The target is a winged helix-turn-helix transcriptional regulator from Candidatus Woesearchaeota archaeon.

Target sequence: MELDFACKRFPIDQILRCSFGLSGTEFSTLKALLKKGEATIEELAEQLKKDRTTVQRSMTPLVEKCLVKRRQYNLDGGGYQYSYSPKDKAWIKDQINQHFEHFSEQVKDEVEKW

Starting minibinder sequence: SNEYEGFSKKELKRAIKETEKEIKEVKRQKREVFKKIMKTNDDDEDEELSNEMIKLKFKLLDLEVELIIIKKQLRKLQ

Predicted starting complex, target first:
């Protein structure tokens, strides 16, 4: 893959996708959560006009990447329901900066060895 | 130059095995942290676990780069 940093300006949507390696559906799910705040899989599936399985499959990586938090609510009569919320934007911004900092340290180290 | 210049084939093969072992351990740790993330309703605990997950992610990336470097050095000797 050819990277041309000097010739491109990256909008925030592309920065998010690249920083966390998000698929299109993962990104759409994250954007929907950022707008809505907190939602169940069913609510997100309805909003995104996708089946529940597709949304669930997107959600697991988002939690693992620490972009989304899952919360369990116990239901009257037994059982439970999961809801999901995005991490704070400040948290996400900090993670983007940490990824870029880590990448730039690697570049610096490789250049110095050259 | 890299820190593996001057290593023998035997030393490089040993370094590969040791690095692969470390990668497996970090992946195991990430799975354990993820299980805890999925179980917690505590925001402070979620933040602590998330910070640990991110630390392990960067450690894994560094180990994967190190493995690439060792394998390239071994190929020079073959």
């Amino acid at each position: 893959m050819e990277l041309d940093f000097a010739c491109k300006r990256f909008p925030i949507d592309q920065i998010l996708r690249c920083s966390f390696g998000l698929s299109g559906t993962e990104f759409s799910t994250l954007k929907a959560l950022l707008k809505k705040g907190e939602a169940t899989i069913e609510e997100l599936a309805e909003q995104l006009k996708k089946d529940r399985t597709t949304v669930q499959r997107s959600m697991t990586p988002l939690v693992e990447k620490c972009l989304v938090k899952r919360r369990q609510y116990n239901l009257d009569g037994g059982g439970y329901q999961y809801s999901y919320s995005p991490k704070d934007k400040a948290w996400i911004k900090d993670q983007i900066n940490q990824h870029f900092e880590h990448f730039s340290e690697q570049v610096k180290d490789e250049v110095e060895k050259w | 130059s890299n820190e593996y210049e001057g290593f023998s084939k035997k030393e490089l093969k040993r370094a590969i095995k040791e690095t692969e072992k470390e990668i497996k351990e970090v992946k195991r740790q990430k799975r354990e942290v993820f299980k805890k993330i999925m179980k917690t309703n505590d925001d402070d605990e979620d933040e602590e676990l998330s910070n640990e997950m991110i630390k392990l992610k960067f450690k894994l990336l560094d180990l994967e780069v190190e493995l690439i470097i060792i394998k390239k050095q071994l190929r020079k000797l073959q």

All structures and binding effects described here were computed, and none was measured.

## Variant 1

M38F and D62A were introduced into the starting binder, which served as the reference. Met38 had rested against target Val63 and Arg70, with a backbone hydrogen bond to the latter, and Asp62 had hydrogen-bonded to target His102. Predicted affinity fell sharply. No reliable complex was obtained. Alanine cannot make the His102 bond, which may have contributed.

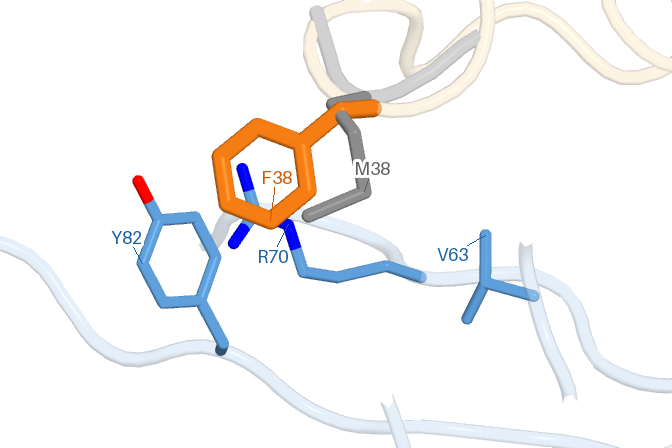
M38F overlaid on the reference pose near target Val63, Arg70 and Tyr82, with the old side chain gray, the new one orange and target residues blue. The close-ups each come from a single predicted structure, whose polar contacts are dashed; the description keeps to bonds found in a majority of the models.

## Variant 2

D43Q replaced an aspartate that formed salt bridges with target Lys69 and Arg71. S50I replaced a serine that lay against target Cys66 and Trp91 and hydrogen-bonded to Lys87. The pair was expected to reduce affinity greatly. The binder moved, leaving Gln43 without a stable partner and Ile50 against target Ile15 and Lys93. Losing both a negative charge and a hydroxyl probably weakened its hold on the basic patch.

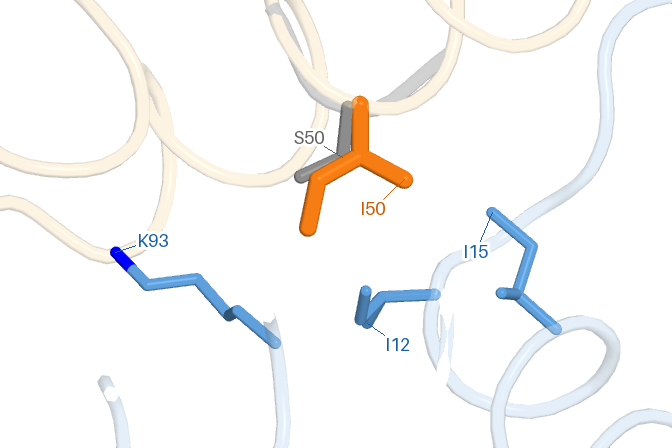
S50I near target Ile12, Ile15 and Lys93, with the old binder overlaid on the new pose.

## Variant 3

D46S was combined with V65I. Asp46 had contacted target Lys69 and paired with Lys87, while Val65 only grazed target Gln106. A large drop in predicted affinity followed, and the binder's placement was uncertain. Because serine cannot form a salt bridge, D46S seemed the likelier cause.

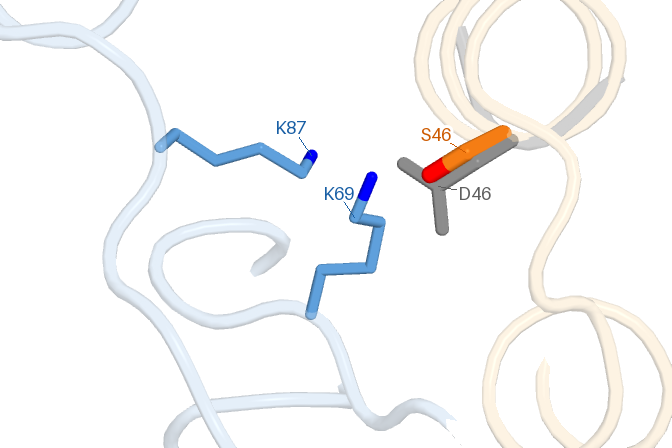
D46S overlaid on the reference pose beside target Lys69 and Lys87.

## Variant 4

This variant carried M38D, D43W, F58N and I69N. Met38 had covered target Val63 and Arg70, Asp43 had paired with Lys69 and Arg71, Phe58 had lain across Gln98, His99 and His102, and Ile69 had brushed Glu110. Predicted affinity fell steeply, with no dependable pose. Putting polar groups at nonpolar contacts and a bulky ring in place of a paired charge plausibly disrupted several regions together.

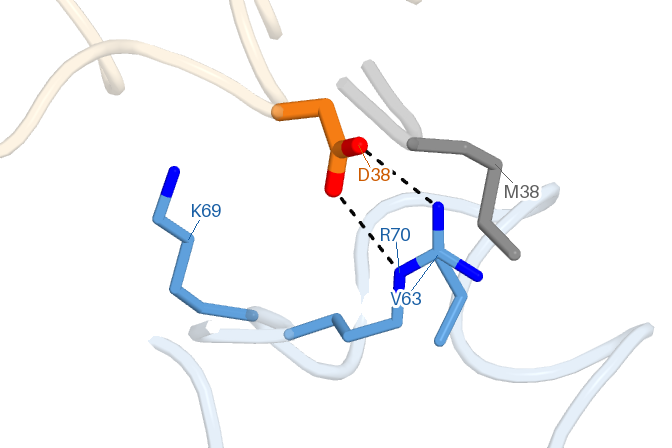
M38D with target Val63, Lys69 and Arg70.

## Variant 5

D46E lengthened the binder side chain that met target Lys69 and Lys87, and E47D shortened one that lightly touched target Trp91. Together they were expected to reduce affinity severely. The complex could not be modelled with confidence. Both charges were conserved, so the exact reach of the carboxylates may have mattered.

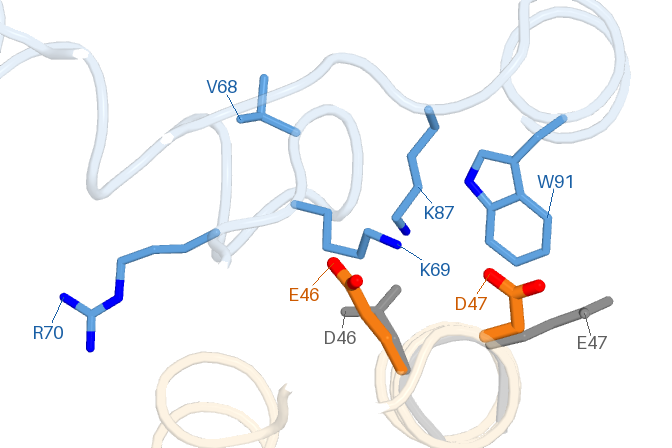
D46E and E47D overlaid on the reference pose near target Val68, Lys69, Arg70, Lys87 and Trp91.

## Variant 6

S50E, F58T, D62L and I69Y were tested together. Ser50 had adjoined target Cys66, Lys87 and Trp91, Phe58 had covered Gln98, His99 and His102, Asp62 had bonded to His102, and Ile69 had skimmed Glu110. Predicted affinity was far below that of the reference, and no credible pose emerged. Removing both the ring and the carboxylate facing His102 was one possible cause.

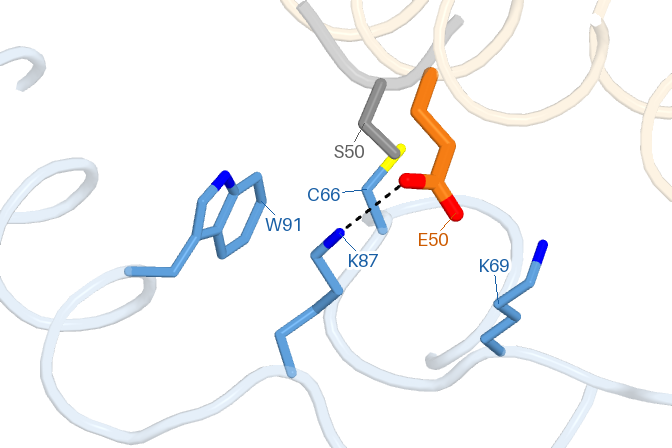
S50E among target Cys66, Lys69, Lys87 and Trp91.

## Variant 7

The substitutions were I37V, M38F, D46Y and L61F. Ile37 had lightly touched target Val63 and Cys66, Met38 had engaged Val63 and Arg70, Asp46 had met Lys69 and Lys87, and Leu61 had grazed His102. Predicted affinity fell.

Val37 only brushed target Val63, but Phe38 preserved the methionine's contacts and Phe61 settled against His102. Tyr46 still met both target lysines, with a hydrogen bond replacing the Lys87 salt bridge. Binder Lys30 and Met53 gained contact with target Glu64, and Ile54 with Cys66, while Ser50 lost Cys66 and Trp91. The missing salt bridge and looser fit at Ser50 may have outweighed the gains.

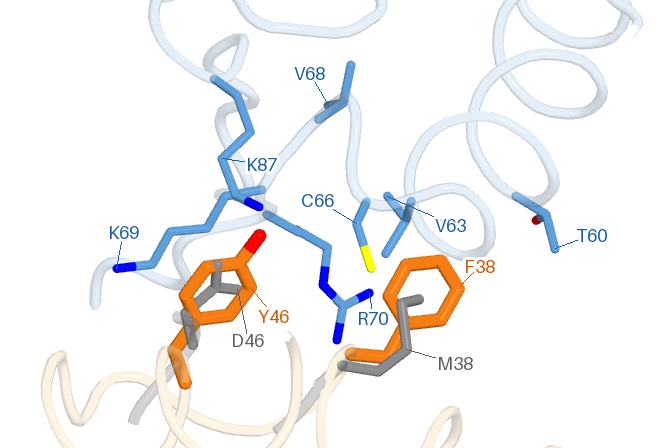
M38F and D46Y with target Thr60, Val63, Cys66, Val68, Lys69, Arg70 and Lys87.

## Variant 8

N41D, K57M, L60D and I69L were combined. Binder Asn41 had hydrogen-bonded through its backbone to target Arg71 and had also bonded to the backbone of Gln72. Lys57 had bonded to target His99, Leu60 had no consistent partner, and Ile69 had brushed Glu110. The set was expected to reduce affinity substantially, and it gave no reliable pose. Aspartate lacks asparagine's side-chain hydrogen-bond donor, which may have loosened the loop at position 41.

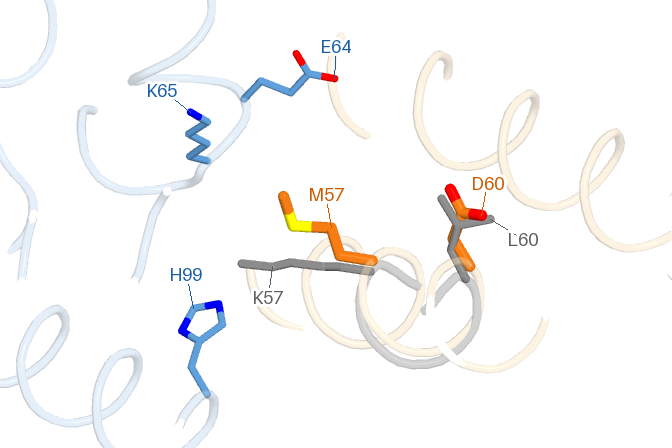
K57M and L60D overlaid on the reference pose near target Glu64, Lys65 and His99.

## Variant 9

M38Q altered the binder's contact with target Val63 and Arg70, and F58L altered its contact with Gln98, His99 and His102. Predicted affinity dropped sharply, leaving the binding mode unresolved. Glutamine is more polar than methionine and leucine lacks a flat ring, so both packing sites may have suffered.

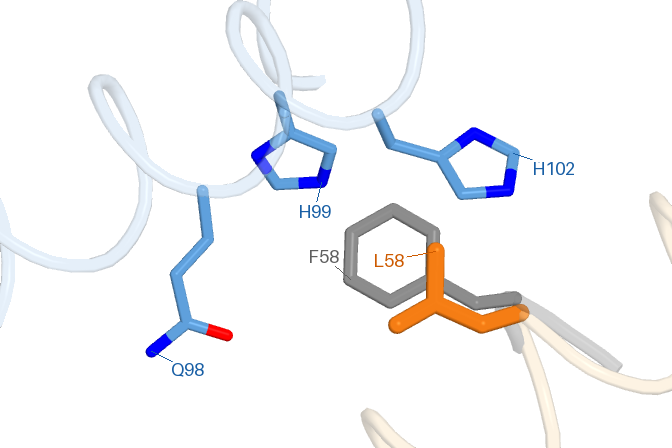
F58L overlaid on the reference pose beside target Gln98, His99 and His102.

## Variant 10

N41D was paired with F58L. Asn41 had bonded to target Arg71 and Gln72, and Phe58 had spanned Gln98, His99 and His102. The fall in predicted affinity was large. Asp41 merely skimmed target Arg71, Leu58 reached only His102, and binder Lys57 lost its bond to His99. The interface thus appeared to loosen in two separate regions, consistent with a need for the amide and the ring.

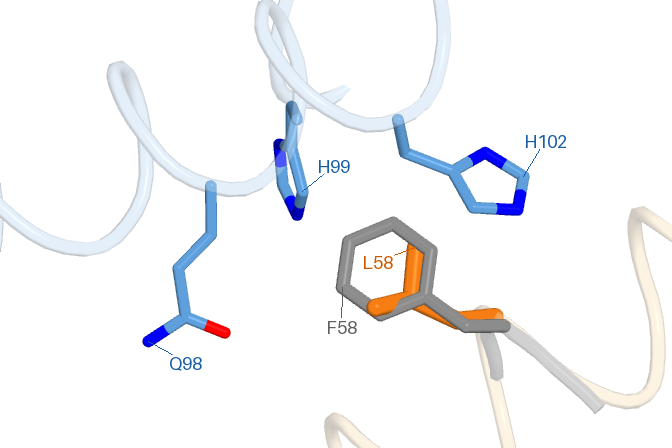
F58L with target Gln98, His99 and His102.

## Variant 11

M38Q was combined with E47I. Met38 had sat against target Val63 and Arg70, and Glu47 had grazed Trp91. This combination was expected to reduce affinity markedly. The binder adopted another pose, in which neither new residue held a lasting contact. A polar amide was probably a poor partner for target Val63, although E47I could also have contributed.

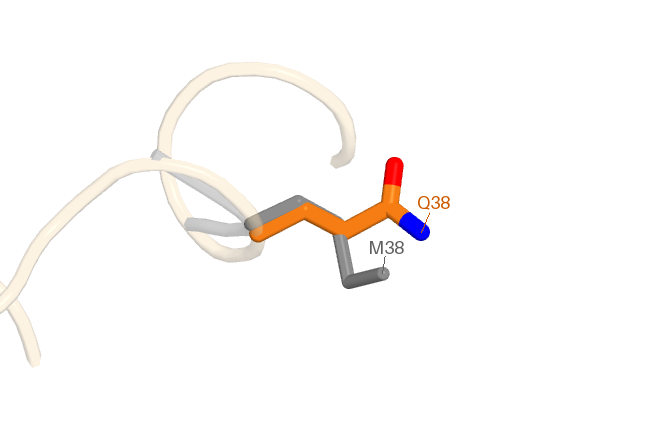
M38Q with the old binder overlaid on the new pose and no target residue close enough to draw.

## Variant 12

This variant carried S1E, N41I, D62H and V65E. Ser1 had shared a backbone hydrogen bond with target Lys113, Asn41 had bonded to Arg71 and Gln72, Asp62 had bonded to His102, and Val65 had brushed Gln106. Predicted affinity fell far below the reference. With no trustworthy pose the cause remained open, though isoleucine cannot reproduce the side-chain bond to Gln72.

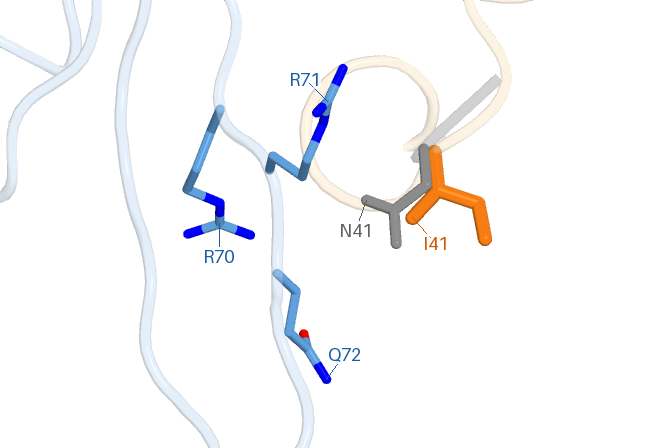
N41I beside target Arg70, Arg71 and Gln72.

## Variant 13

S1Y, F34Y, N41Q and I54W each enlarged a binder side chain. Ser1 had bonded to target Lys113, Phe34 had covered Thr60, Val63 and Glu64, Asn41 had held Arg71 and Gln72, and Ile54 had rested on Trp91 and Gln95. A steep decline in predicted affinity resulted.

The binder relocated, placing Trp54 against target Ile12, Ile15, Ile96 and Phe100, while the other new residues had no stable partners. Tryptophan may have been too large for the original site and better accommodated by this hydrophobic patch.

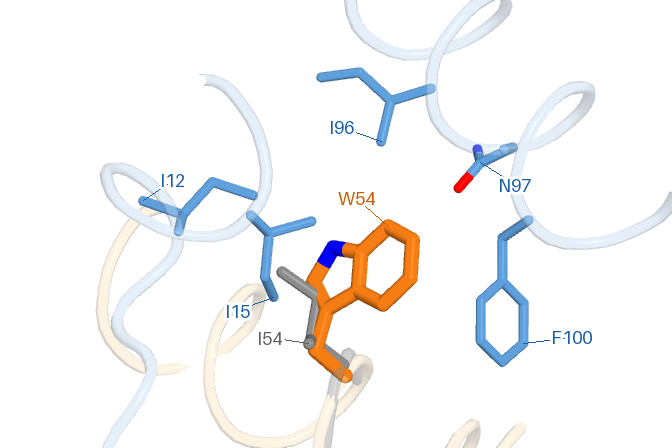
I54W near target Ile12, Ile15, Ile96, Asn97 and Phe100, with the old binder overlaid on the new pose.

## Variant 14

F34L replaced the ring lying on target Thr60, Val63 and Glu64, and S50E replaced the serine beside Cys66, Lys87 and Trp91. The two were expected to reduce affinity considerably. In the altered pose, Leu34 had no steady partner and Glu50 formed a salt bridge with target Lys93. The long, charged glutamate probably did not fit the space serine had occupied.

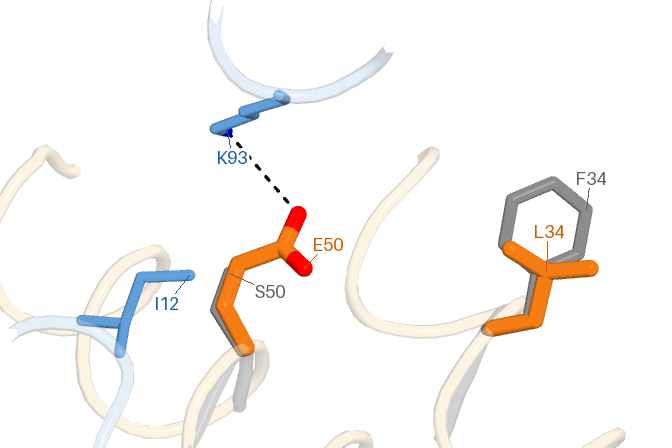
S50E and F34L with target Ile12 and Lys93, the old binder overlaid on the new pose.

## Variant 15

S1N, F34L, I37M and L61S were introduced together. Ser1 had bonded to target Lys113, and Phe34 had covered Thr60, Val63 and Glu64. Ile37 had only brushed target Val63 and Cys66, as Leu61 had His102. Predicted affinity rose, and this variant became the reference with all four substitutions carried forward.

Leu34 retained target Val63 and Glu64, Met37 made fuller contact with Val63, and Ser61 hydrogen-bonded to Gln106, while Asn1 only grazed Lys113. Binder Lys30 formed a salt bridge with target Glu64, which Met53 now also contacted. Better coverage of Val63 and the new polar bond plausibly helped, but no substitution could be credited alone. The tolerance of F34L here pointed to S50E as the main liability in variant 14.

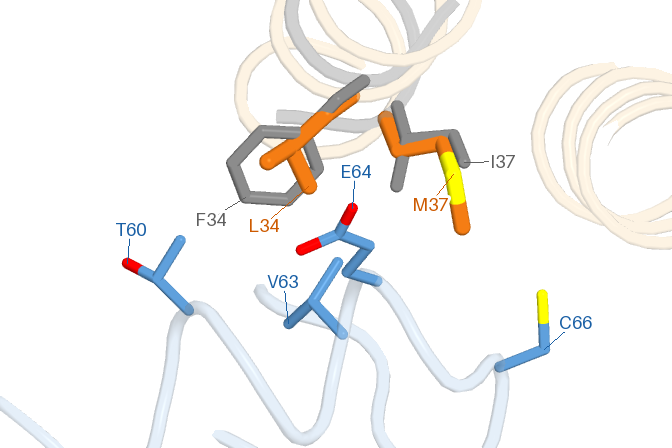
F34L and I37M with target Thr60, Val63, Glu64 and Cys66.

## Variant 16

N41E, E47D, S50N and K57S were made in the new reference. There, Asn41 bonded to target Arg71 and Gln72, Glu47 lay against Trp91, Ser50 met Cys66, Lys87 and Trp91, and Lys57 bonded to His99. Predicted affinity fell heavily.

Glu41 kept only glancing contact with its partners, Asn50 stayed on target Cys66 and Trp91 but lost the Lys87 bond, and Ser57 disengaged. Asp47 paired with target Lys87. Target Lys69 exchanged its salt bridge with binder Asp43 for one with Asp46 and gained a bond to the Thr40 backbone. The rearranged network apparently did not compensate for the bonds lost at positions 41 and 50.

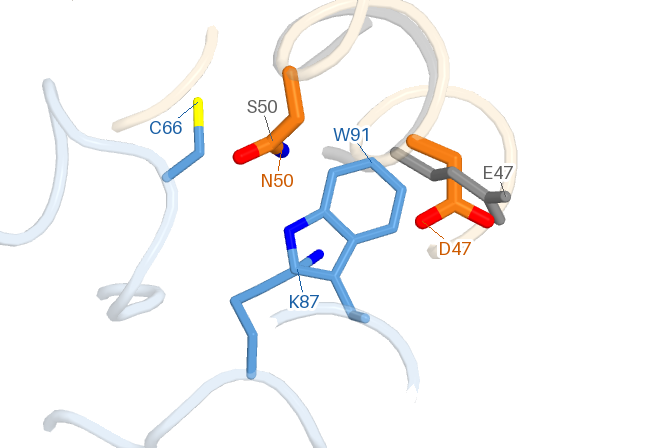
S50N and E47D with target Cys66, Lys87 and Trp91.

## Variant 17

N51K changed a residue that lightly touched target Trp91 in the reference, and K57T changed the lysine that lay against and hydrogen-bonded to His99. The pair was expected to enhance affinity, and both substitutions were carried into the new reference. Lys51 still only grazed Trp91, and Thr57 had no lasting target contact. The contacts did not explain the gain, but it indicated that the His99 bond was dispensable.

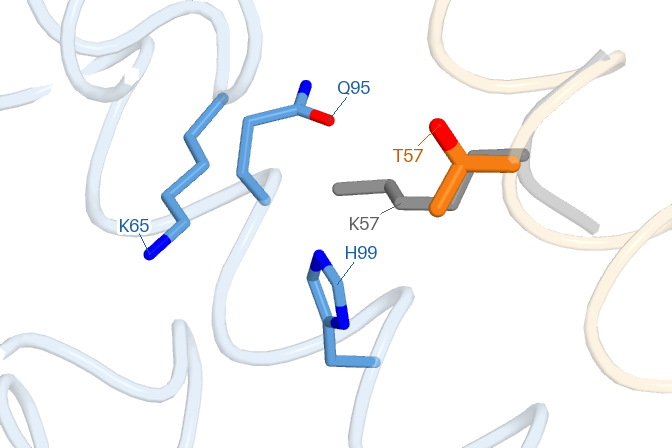
K57T near target Lys65, Gln95 and His99.

## Variant 18

The substitutions were N1E, M37W, I54F and D62S. Asn1 had skimmed target Lys113, Met37 had rested on Val63, Ile54 had fitted against Cys66, Trp91 and Gln95, and Asp62 had bonded to His102. Predicted affinity dropped greatly, and the binder could not be placed reliably. Aromatic bulk at positions 37 and 54 may have crowded the interface.

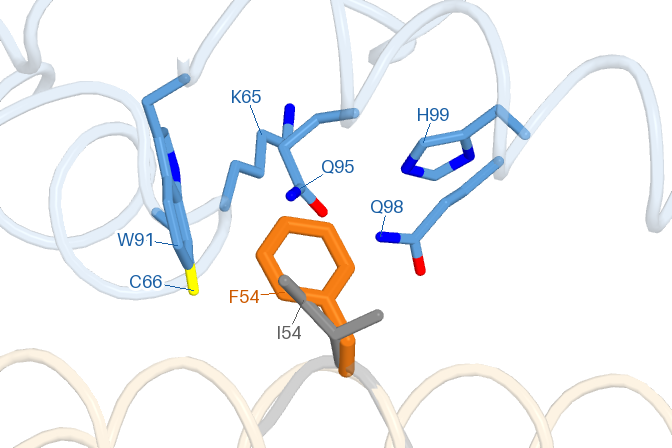
I54F overlaid on the reference pose among target Lys65, Cys66, Trp91, Gln95, Gln98 and His99.

## Variant 19

L34F restored the original ring where leucine contacted target Val63 and Glu64, and N41D replaced the asparagine bonded to Arg71 and Gln72. The combination was expected to reduce affinity strongly. Phe34 regained target Thr60, but Asp41 only brushed Arg71 and Gln72, and binder Ser61 lost its bond to Gln106. As in variant 10, N41D coincided with loss of the loop's hydrogen bonds, making it the likelier cause.

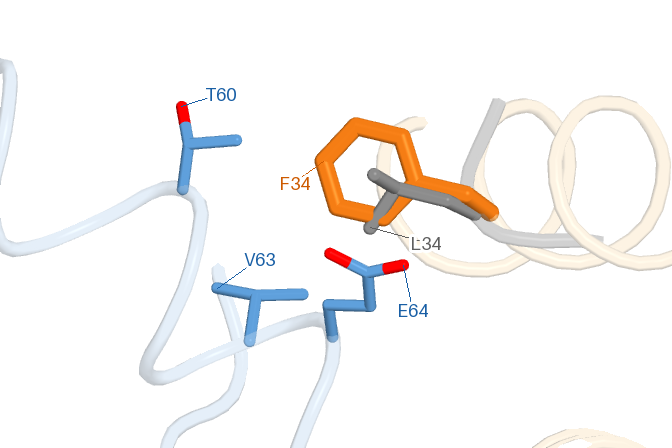
L34F with target Thr60, Val63 and Glu64.

## Overall design and target preferences

Variant 17 was the best design, carrying S1N, F34L, I37M, N51K, K57T and L61S. Its predicted affinity exceeded that of the starting binder, and its interface was modelled with confidence.

Final sequence: NNEYEGFSKKELKRAIKETEKEIKEVKRQKREVLKKMMKTNDDDEDEELSKEMIKLTFKLSDLEVELIIIKKQLRKLQ

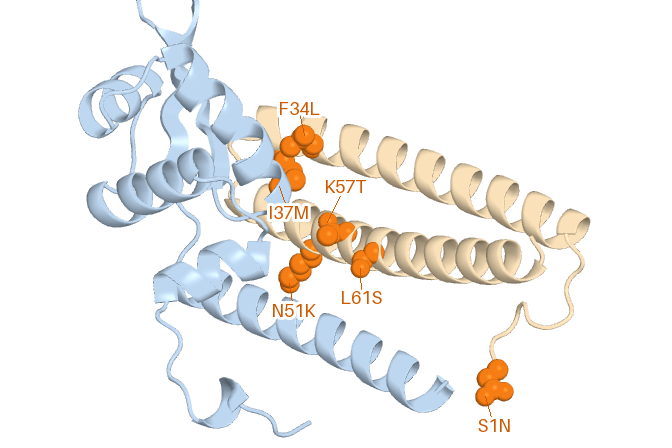
The final complex, with the target pale blue, the binder pale orange and side chains that differ from the start shown as orange spheres.

Because substitutions were always tested in groups, preferences at single positions remained inferences. Around target Val63, the predictions favored nonpolar side chains of moderate size at binder positions 34, 37 and 38, with Lys30 pairing with neighboring target Glu64. Along the target strand from Lys69 to Gln72, they favored Asn41 for hydrogen bonding and Asp43 for salt bridges, with Asp46 paired to nearby target Lys87.

Against target Cys66 and Trp91, the favored arrangement was a small, hydrogen-bonding Ser50 beside aliphatic Met53 and Ile54, with Glu47 also resting on Trp91. Farther along, the predictions favored aromatic Phe58 over target Gln98, His99 and His102, followed by polar Ser61 and Asp62 bonding to Gln106 and His102, respectively. The starting binder's bonds to target His99 and Lys113 appeared unnecessary.

The predictions disfavored variants that replaced Asn41, Asp43, Asp46, Phe58 or Asp62, placed a polar residue at 38, enlarged Ser50, or put an aromatic ring at 54. An acidic side chain near the basic patch was not sufficient in itself, since variants with aspartate or glutamate at 41, or glutamate at 46, all had much lower predicted affinity.